# Fitting a nanobody to a response regulator surface

How does a binder hold a surface where acidic side chains sit beside exposed hydrophobic ones? Covering nonpolar atoms is generally favorable, but stripping water from nearby charges has a cost. This is the problem posed by a largely helix-and-strand site on our target, a response regulatory domain-containing protein from Pseudomonadota.

Target sequence: MIPFACIPAALPPFSLARHADTILVVEDESFVCELAAEALLDEGYRVLTAADAEEAEAILSREHVDLLFTDIDLARNTNGIALARSARRSLPRLPVVYTSGGRDGLSAAEAVNESVFMPKPYRAAQLVAVTNDLLRHRG

Starting nanobody: EVQLVESGGGLVQPGRSLTLSCAASGFTVSDFWMGWYRQAPGKQRELVAAIKGDKASYADSVKGRFTISRDNAKNSIYLQMNSLRPEDTALYYCAARDYHNGRRYWGQGTQVTVSS

Folding the sequences together gives this model.
């Protein structure tokens, strides 16, 4: 028996009962994608996912997205660097987090301004902390 | 309304096999991300296996022992669990996620207990 709900919680006045911010997770490895999504969902975010840049761009065109979390190397010969640049043309202040298993970071010429790089493997707590920080400081 | 109903849990001896089923209604399983999670007492829930389209993926702890599959005609997914170990003891949940709205749905869970 897992007693995580043993304390009846009237949500505090500042609870996550209000509309949650939306994170777009772009990751072609389904298991990795869903682990990232799970961590963000447990934090109270709304999470949308895409497996490649085409799907991600379709979501960005029809949905409100508050943060882009993208793998640099995506399926179909696309990459998250180009995706982030395209998104920033439409949403100039969109927070961006990049991730990669094959790289330690991005050069200033590669990364959009005021973005974060998170190398793989990363912990759920790191993803949540970076996301919280970026959304707290937007705008 | 989306519903997920798990079945097939039980008590089994180490080294034996068990098949879990998850019958879905309110959506078509081939159109969603589908997964199996498990939660042991005192532990956090962990993703065990997932299927999207024709691609299946697994946690390292179960690779080679567990197989996820989908039967579109029965609108169901399955988890074949072979070579069961005591550490596989957990409540197993079926989960689905809608690509369009991001909502996640859970079944009620089915208990698997692996014990001598």
């Amino acid at each position: 028996m897992i007693p995580f709900a043993c304390i009846p919680a009237a949500l505090p006045p500042f609870s996550l009962a209000r509309h949650a911010d939306t994170i777009l997770v772009v990751e072609d490895e389904s298991f990795v994608c869903e682990l990232a999504a799970e961590a963000l969902l447990d934090e109270g975010y709304r999470v949308l996912t895409a497996a490649d840049a085409e799907e991600a761009e379709a979501i960005l065109s029809r949905e409100h997205v508050d943060l882009l979390f993208t793998d640099i190397d995506l399926a179909r010969n696309t990459n998250g660097i180009a995706l982030a640049r395209s998104a920033r043309r439409s949403l100039p202040r969109l927070p961006v987090v990049y991730t990669s298993g094959g790289r330690d970071g991005l050069s200033a010429a590669e990364a959009v301004n005021e973005s974060v790089f998170m190398p793989k493997p990363y912990r759920a707590a790191q993803l949540v902390a970076v996301t919280n920080d970026l959304l707290r400081h937007r705008g | 309304e989306v519903q997920l109903v798990e079945s097939g849990g039980g008590l089994v001896q180490p080294g034996r096999s068990l098949t879990l089923s998850c019958a879905a209604s309110g959506f078509t399983v081939s159109d969603f991300w589908m997964g199996w999670y498990r939660q042991a007492p005192g532990k956090q829930r962990e993703l065990v296996a997932a299927i999207k389209g024709d691609k299946a993926s697994y946690a390292d702890s179960v690779k080679g022992r567990f197989t996820i599959s989908r039967d579109n005609a029965k609108n169901s997914i399955y988890l074949q669990m072979n070579s069961l170990r005591p550490e596989d003891t957990a409540l197993y949940y079926c989960a689905a996620r809608d690509y369009h709205n991001g909502r996640r749905y859970w079944g009620q869970g089915t208990q698997v207990t692996v014990s001598s």

All structures and outcomes here are computed predictions, not measurements. Residues are numbered sequentially along each chain, not by an antibody scheme. Each mutant is built from, and compared with, the best design so far.

## CDR1 and CDR2 along the target helix

Is the W33Y and Y58L mutant a better binder, a worse one, or equivalent? It is predicted to be worse, so the starting design stays. Binder Trp33 in CDR1 hydrogen-bonds to target Ser30 and rests against Glu34, while binder Tyr58 in CDR2 grazes target Phe31. Tyrosine may not reproduce the indole's contacts, but the mutant cannot be placed reliably enough to tell.

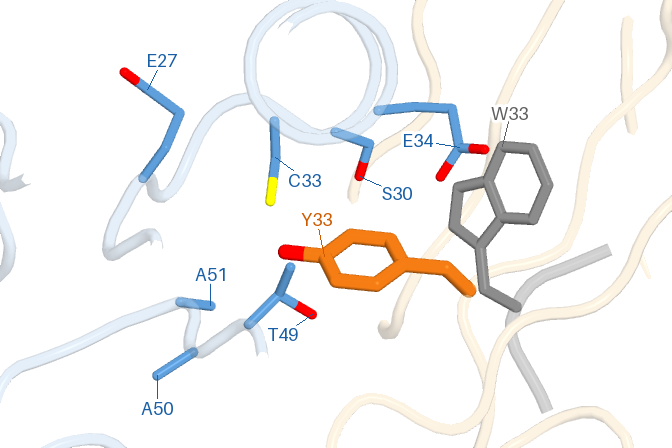
W33Y near target Ser30, Glu34 and Thr49, with the old side chain gray, the new one orange and target residues blue. Here and below, any dashes link polar atoms that lie close in one sampled model; the text goes by what most predictions agree on, which may be fewer bonds.

Does the Y58M and A59W mutant lose affinity for the target? Yes, predicted affinity falls, and neither substitution is kept. Binder Ala59 in CDR2 sits against target Phe31, which Tyr58 only brushes. The mutant's position is uncertain, but an indole may be too large where a methyl group fits.

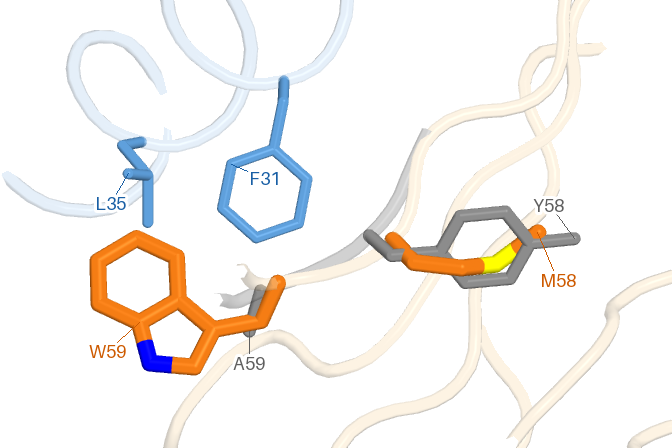
A59W and Y58M, laid onto the earlier design's pose, beside target Phe31 and Leu35.

How would A56P with S57G change engagement with the target? The pair strengthens modelled engagement, giving the best design so far. In CDR2, Pro56 brushes target Ser30, where alanine had no steady contact, and Gly57 gives up serine's packing against target Phe31. The gains lie nearby: binder Lys52 forms a salt bridge with target Glu55, and binder Lys55 a backbone hydrogen bond to target Ser30. Rigid proline beside flexible glycine plausibly favors a turn that positions these neighbors.

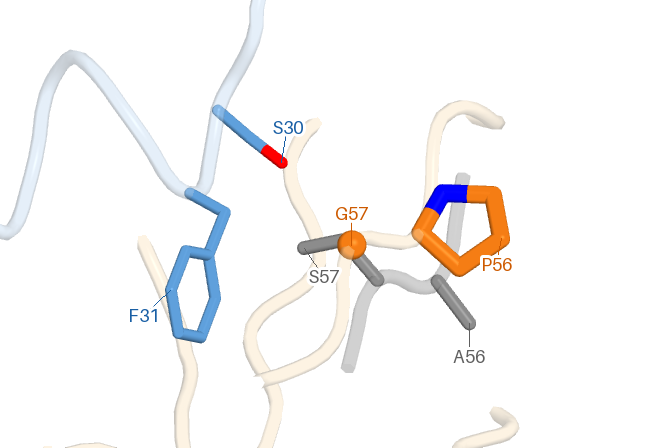
S57G and A56P beside target Ser30 and Phe31.

## CDR3 and CDR2 across the helices and strand

Do R97Y and R104S make a better, worse or equivalent binder? A far worse one is predicted, and both are dropped. In CDR3, Arg97 forms a salt bridge with target Glu34 and a hydrogen bond to Thr49, while Arg104 lies against target Leu41. No dependable pose emerges for the mutant, but removing two positive charges probably suits this acidic surface poorly.

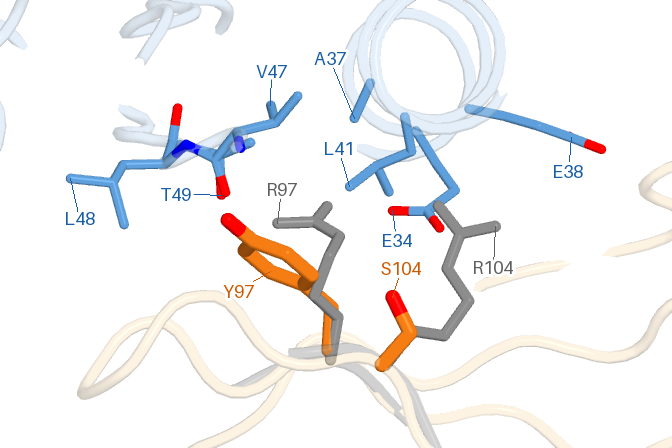
R97Y and R104S, laid onto the earlier design's pose, near target Glu34, Glu38, Leu41 and Thr49.

Is affinity lost with R97I and Y99R? Yes, the predicted loss is large, so the design stays unchanged. Isoleucine cannot make Arg97's polar contacts, and binder Tyr99 previously just skims target Leu48 and Thr49. The new contacts are uncertain, but net charge is preserved, suggesting that an arginine's location matters.

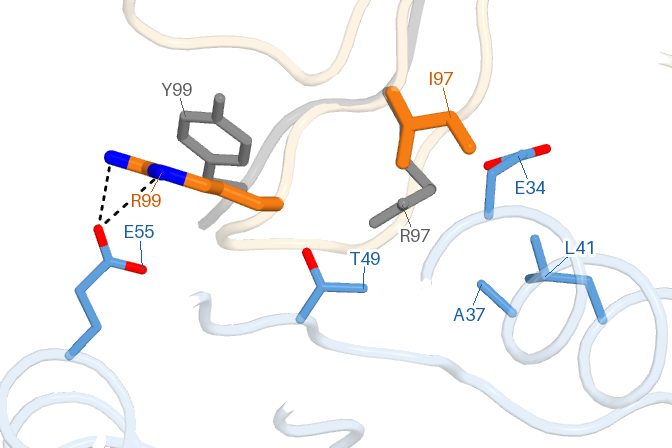
R97I and Y99R near target Glu34, Thr49 and Glu55.

What would K52M with G57L do to engagement? They weaken it greatly in the prediction and are discarded. Methionine cannot replace binder Lys52's salt bridge to target Glu55, and leucine adds bulk where Gly57 passes target Ser30 and Phe31. Either could be responsible, and the mutant has no trustworthy placement.

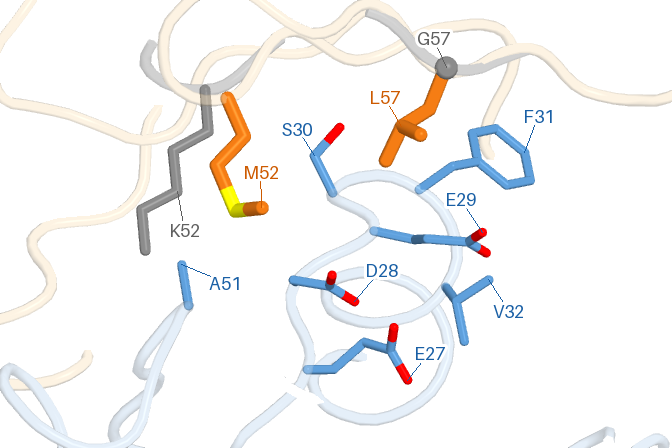
K52M and G57L, laid onto the earlier design's pose, near target Asp28, Ser30, Phe31 and Ala51.

Consider A59F with N101F: better, worse or equivalent? Predicted binding is far worse, and neither is retained. Beforehand, binder Ala59 meets target Phe31, and Asn101 in CDR3 lightly touches target Arg46 and Leu48. The mutant's pose is unresolved, though crowding by either new ring is plausible.

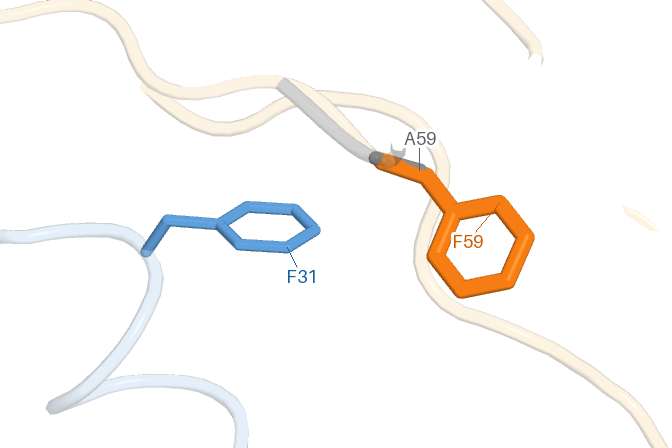
A59F beside target Phe31.

## CDR1 and the flanking loops

Does the W33T and H100R mutant lose affinity? No, it gains a great deal of predicted affinity and becomes the best design so far. Binder Thr33 still rests on target Glu34, but lacks tryptophan's hydrogen bond there and its packing against target Ser30 and Cys33. Binder Arg100, like histidine before it, only grazes the target around Leu48 and Glu63. Meanwhile, binder Ala50 now meets target Glu34, and binder Tyr99 settles against target Thr49 with a hydrogen bond between their backbones. A smaller residue 33 may allow closer seating, though arginine's charge could also help.

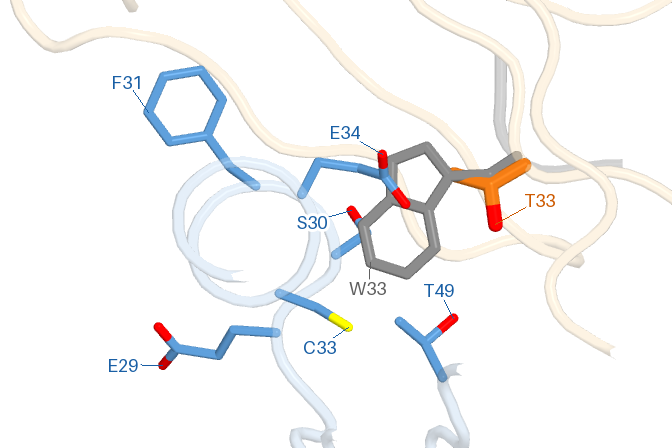
W33T near target Ser30, Cys33, Glu34 and Thr49.

How would G57S with R104F alter engagement? Modelled engagement weakens sharply, so both are set aside. Binder Gly57 by now makes a backbone hydrogen bond to target Ser30, and Arg104 adds a salt bridge with target Asp42 to its Leu41 contact. Phenylalanine cannot supply that charge, and serine may disturb the turn, although the mutant's geometry is uncertain.

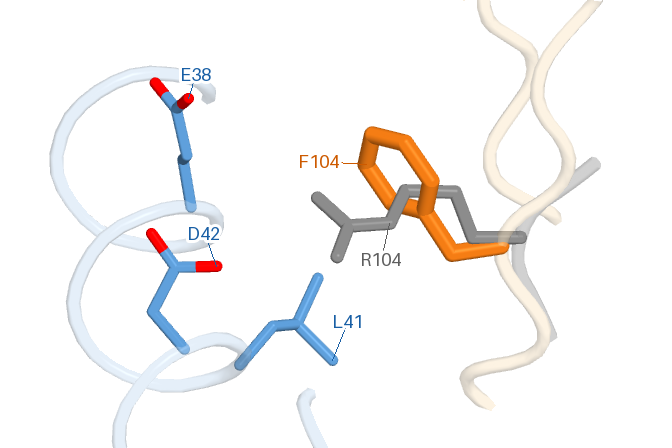
R104F near target Glu38, Leu41 and Asp42.

Is the binder better, worse or equivalent with D98N and R103S? It is predicted to be better, and both substitutions carry forward. Neither CDR3 position touches the target steadily, before or after, so the contacts do not explain the gain.

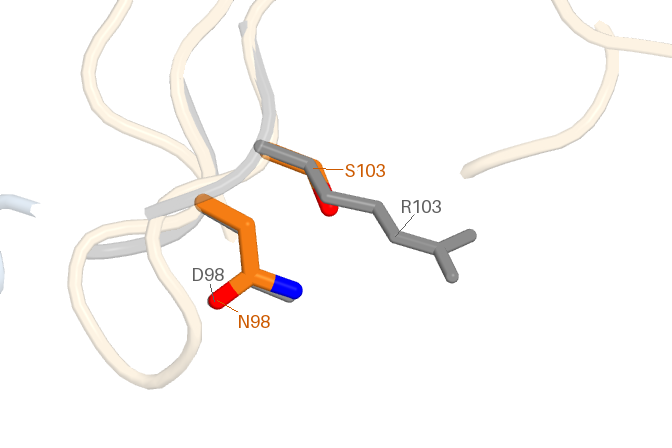
D98N and R103S, with no target residue close enough to be drawn.

## The surface from target Ser30 to Asp42

Do G57F and Y58M cost affinity? Yes, computed affinity drops, and they are not kept. Binder Phe57 lies against target Ser30, Phe31 and Glu34, while Met58 grazes Phe31 as tyrosine did. However, the backbone hydrogen bonds from binder positions 57 and 55 to target Ser30 disappear, as does binder Ala50's contact with Glu34. The added packing apparently does not repay these losses.

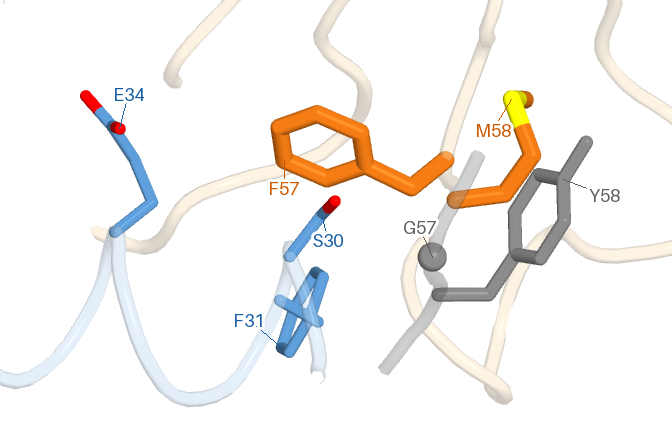
G57F and Y58M beside target Ser30, Phe31 and Glu34.

How does engagement respond to T33W with P56A? It is predicted to weaken greatly, so Thr33 and Pro56 stay. Tryptophan reaches beyond target Glu34 to Ser30, Cys33 and Thr49, and Ala56 brushes Ser30 as proline did. Yet binder Tyr99 loses a hydrogen bond to target Glu55. The large ring may displace CDR3, or alanine may loosen CDR2.

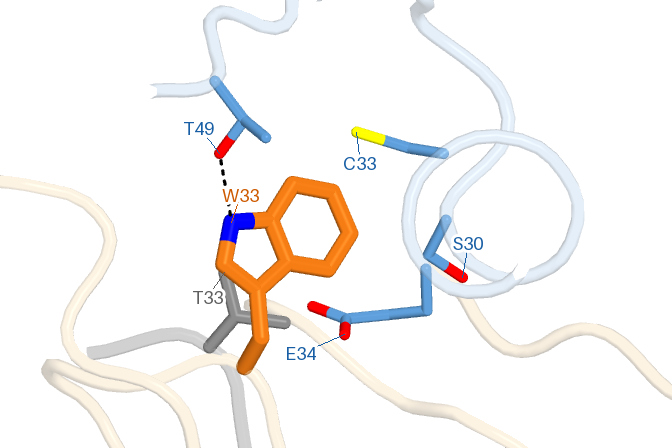
T33W near target Ser30, Cys33, Glu34 and Thr49.

Take T33R with N98D: a better binder, a worse one, or the same? The prediction is far worse, and the pair is rejected. Binder Arg33 keeps the contact with target Glu34 and hydrogen-bonds to Thr49, while position 98 still has no steady partner. Binder Arg97 gains a salt bridge with target Glu38 but leaves Thr49, and Tyr99 loses its hydrogen bond to target Glu55. The new arginine may compete with Arg97 for space.

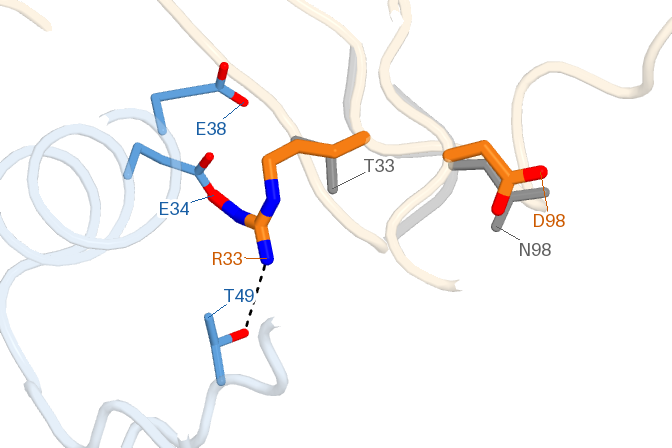
T33R and N98D near target Glu34, Glu38 and Thr49, with the old binder laid onto the new pose.

Does the T33K and A59L mutant give up affinity? Yes, a large loss is predicted, and the design stays as it is. Binder Lys33 adds salt bridges with target Glu34 and Glu38, and Leu59 meets target Phe31 as alanine did. But binder Ala50 leaves Glu34, and Tyr99 loses its hold on target Glu55. Matching charges seemingly cannot offset a disturbed fit.

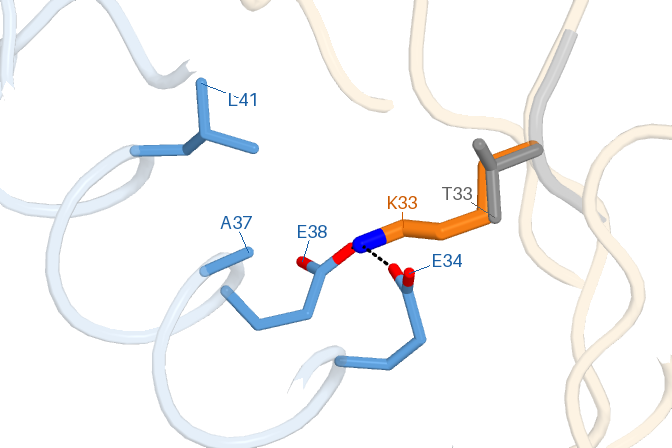
T33K near target Glu34 and Glu38, with the old binder laid onto the new pose.

How would P56Q with A59Y affect engagement? They weaken it in the model, and neither is adopted. Binder position 56 still grazes target Ser30, and position 59 still rests against target Phe31, so the contacts offer no clear explanation.

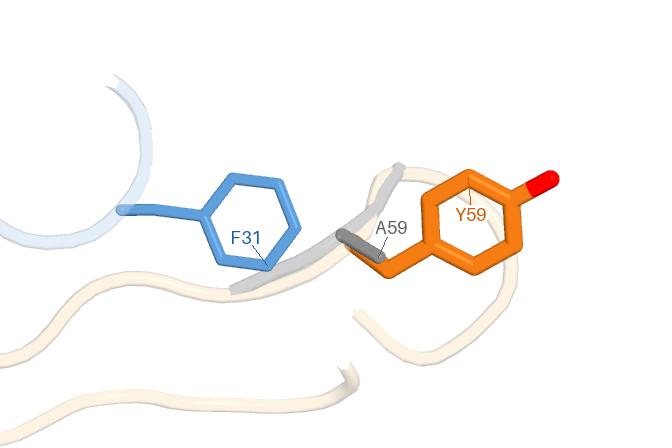
A59Y beside target Phe31, with the old binder laid onto the new pose.

Do Y58R and R104L leave the binder better, worse or equivalent? Far worse, by prediction, so both are dropped. Binder Arg58 skims target Phe31 as before, but Leu104 meets target Phe4 in place of Leu41 and Asp42. Binder Arg97 trades its Thr49 contacts for packing against target Glu34, and Tyr99 loses its hydrogen bond to target Glu55. Removing the Asp42 salt bridge may let CDR3 shift.

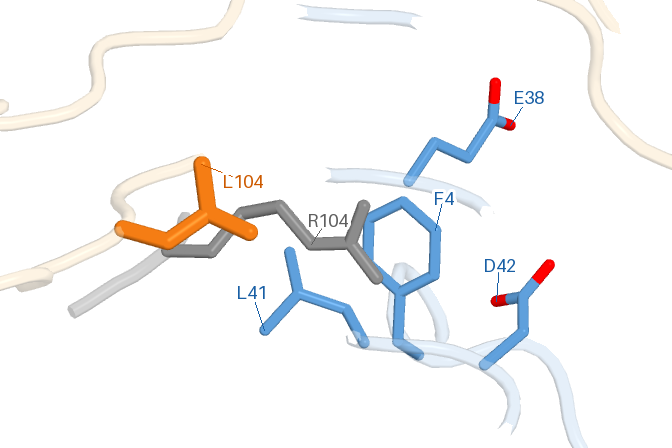
R104L near target Phe4, Glu38, Leu41 and Asp42.

## The whole interface

The best design overall carries W33T, A56P, S57G, D98N, H100R and R103S. It is predicted to bind far better than the start, with a confidently modelled interface.

Final sequence: EVQLVESGGGLVQPGRSLTLSCAASGFTVSDFTMGWYRQAPGKQRELVAAIKGDKPGYADSVKGRFTISRDNAKNSIYLQMNSLRPEDTALYYCAARNYRNGSRYWGQGTQVTVSS

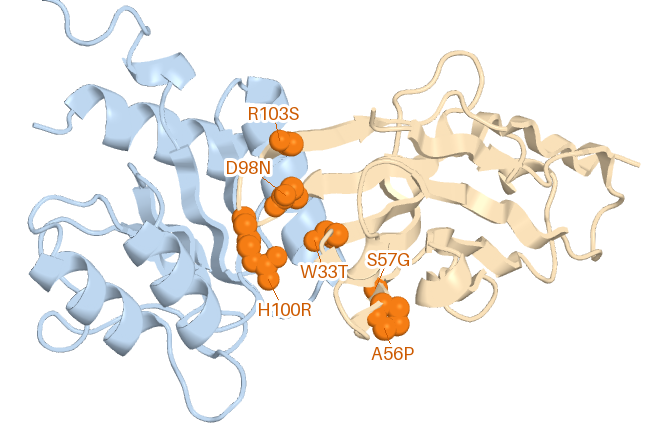
The final complex, with the target pale blue, the binder pale orange and side chains that differ from the start as orange spheres.

Because substitutions come in pairs, individual preferences are inferences. The predictions favor positive side chains at specific places: binder Arg45 facing target Glu38 and Asp42, Lys52 facing Glu55, Arg97 facing Glu34, and Arg104 facing Asp42. Framework Tyr37 lies against target Glu38, and binder Leu47 covers the hydrophobic target residues Phe31 and Leu35.

They also favor compact binder residues along the helix, namely Thr33, Ala59 and the Pro56–Gly57 pair. These accompany backbone hydrogen bonds linking binder Lys55 and Gly57 to target Ser30, binder Tyr99 to target Thr49, and binder Asn101 to target Arg46.

The predictions argue against replacing Arg97 or Arg104 with neutral residues, and against adding bulk at binder positions 33, 57 or 59. On this target, a side chain's new contacts appear to be worth little if its neighbors lose theirs.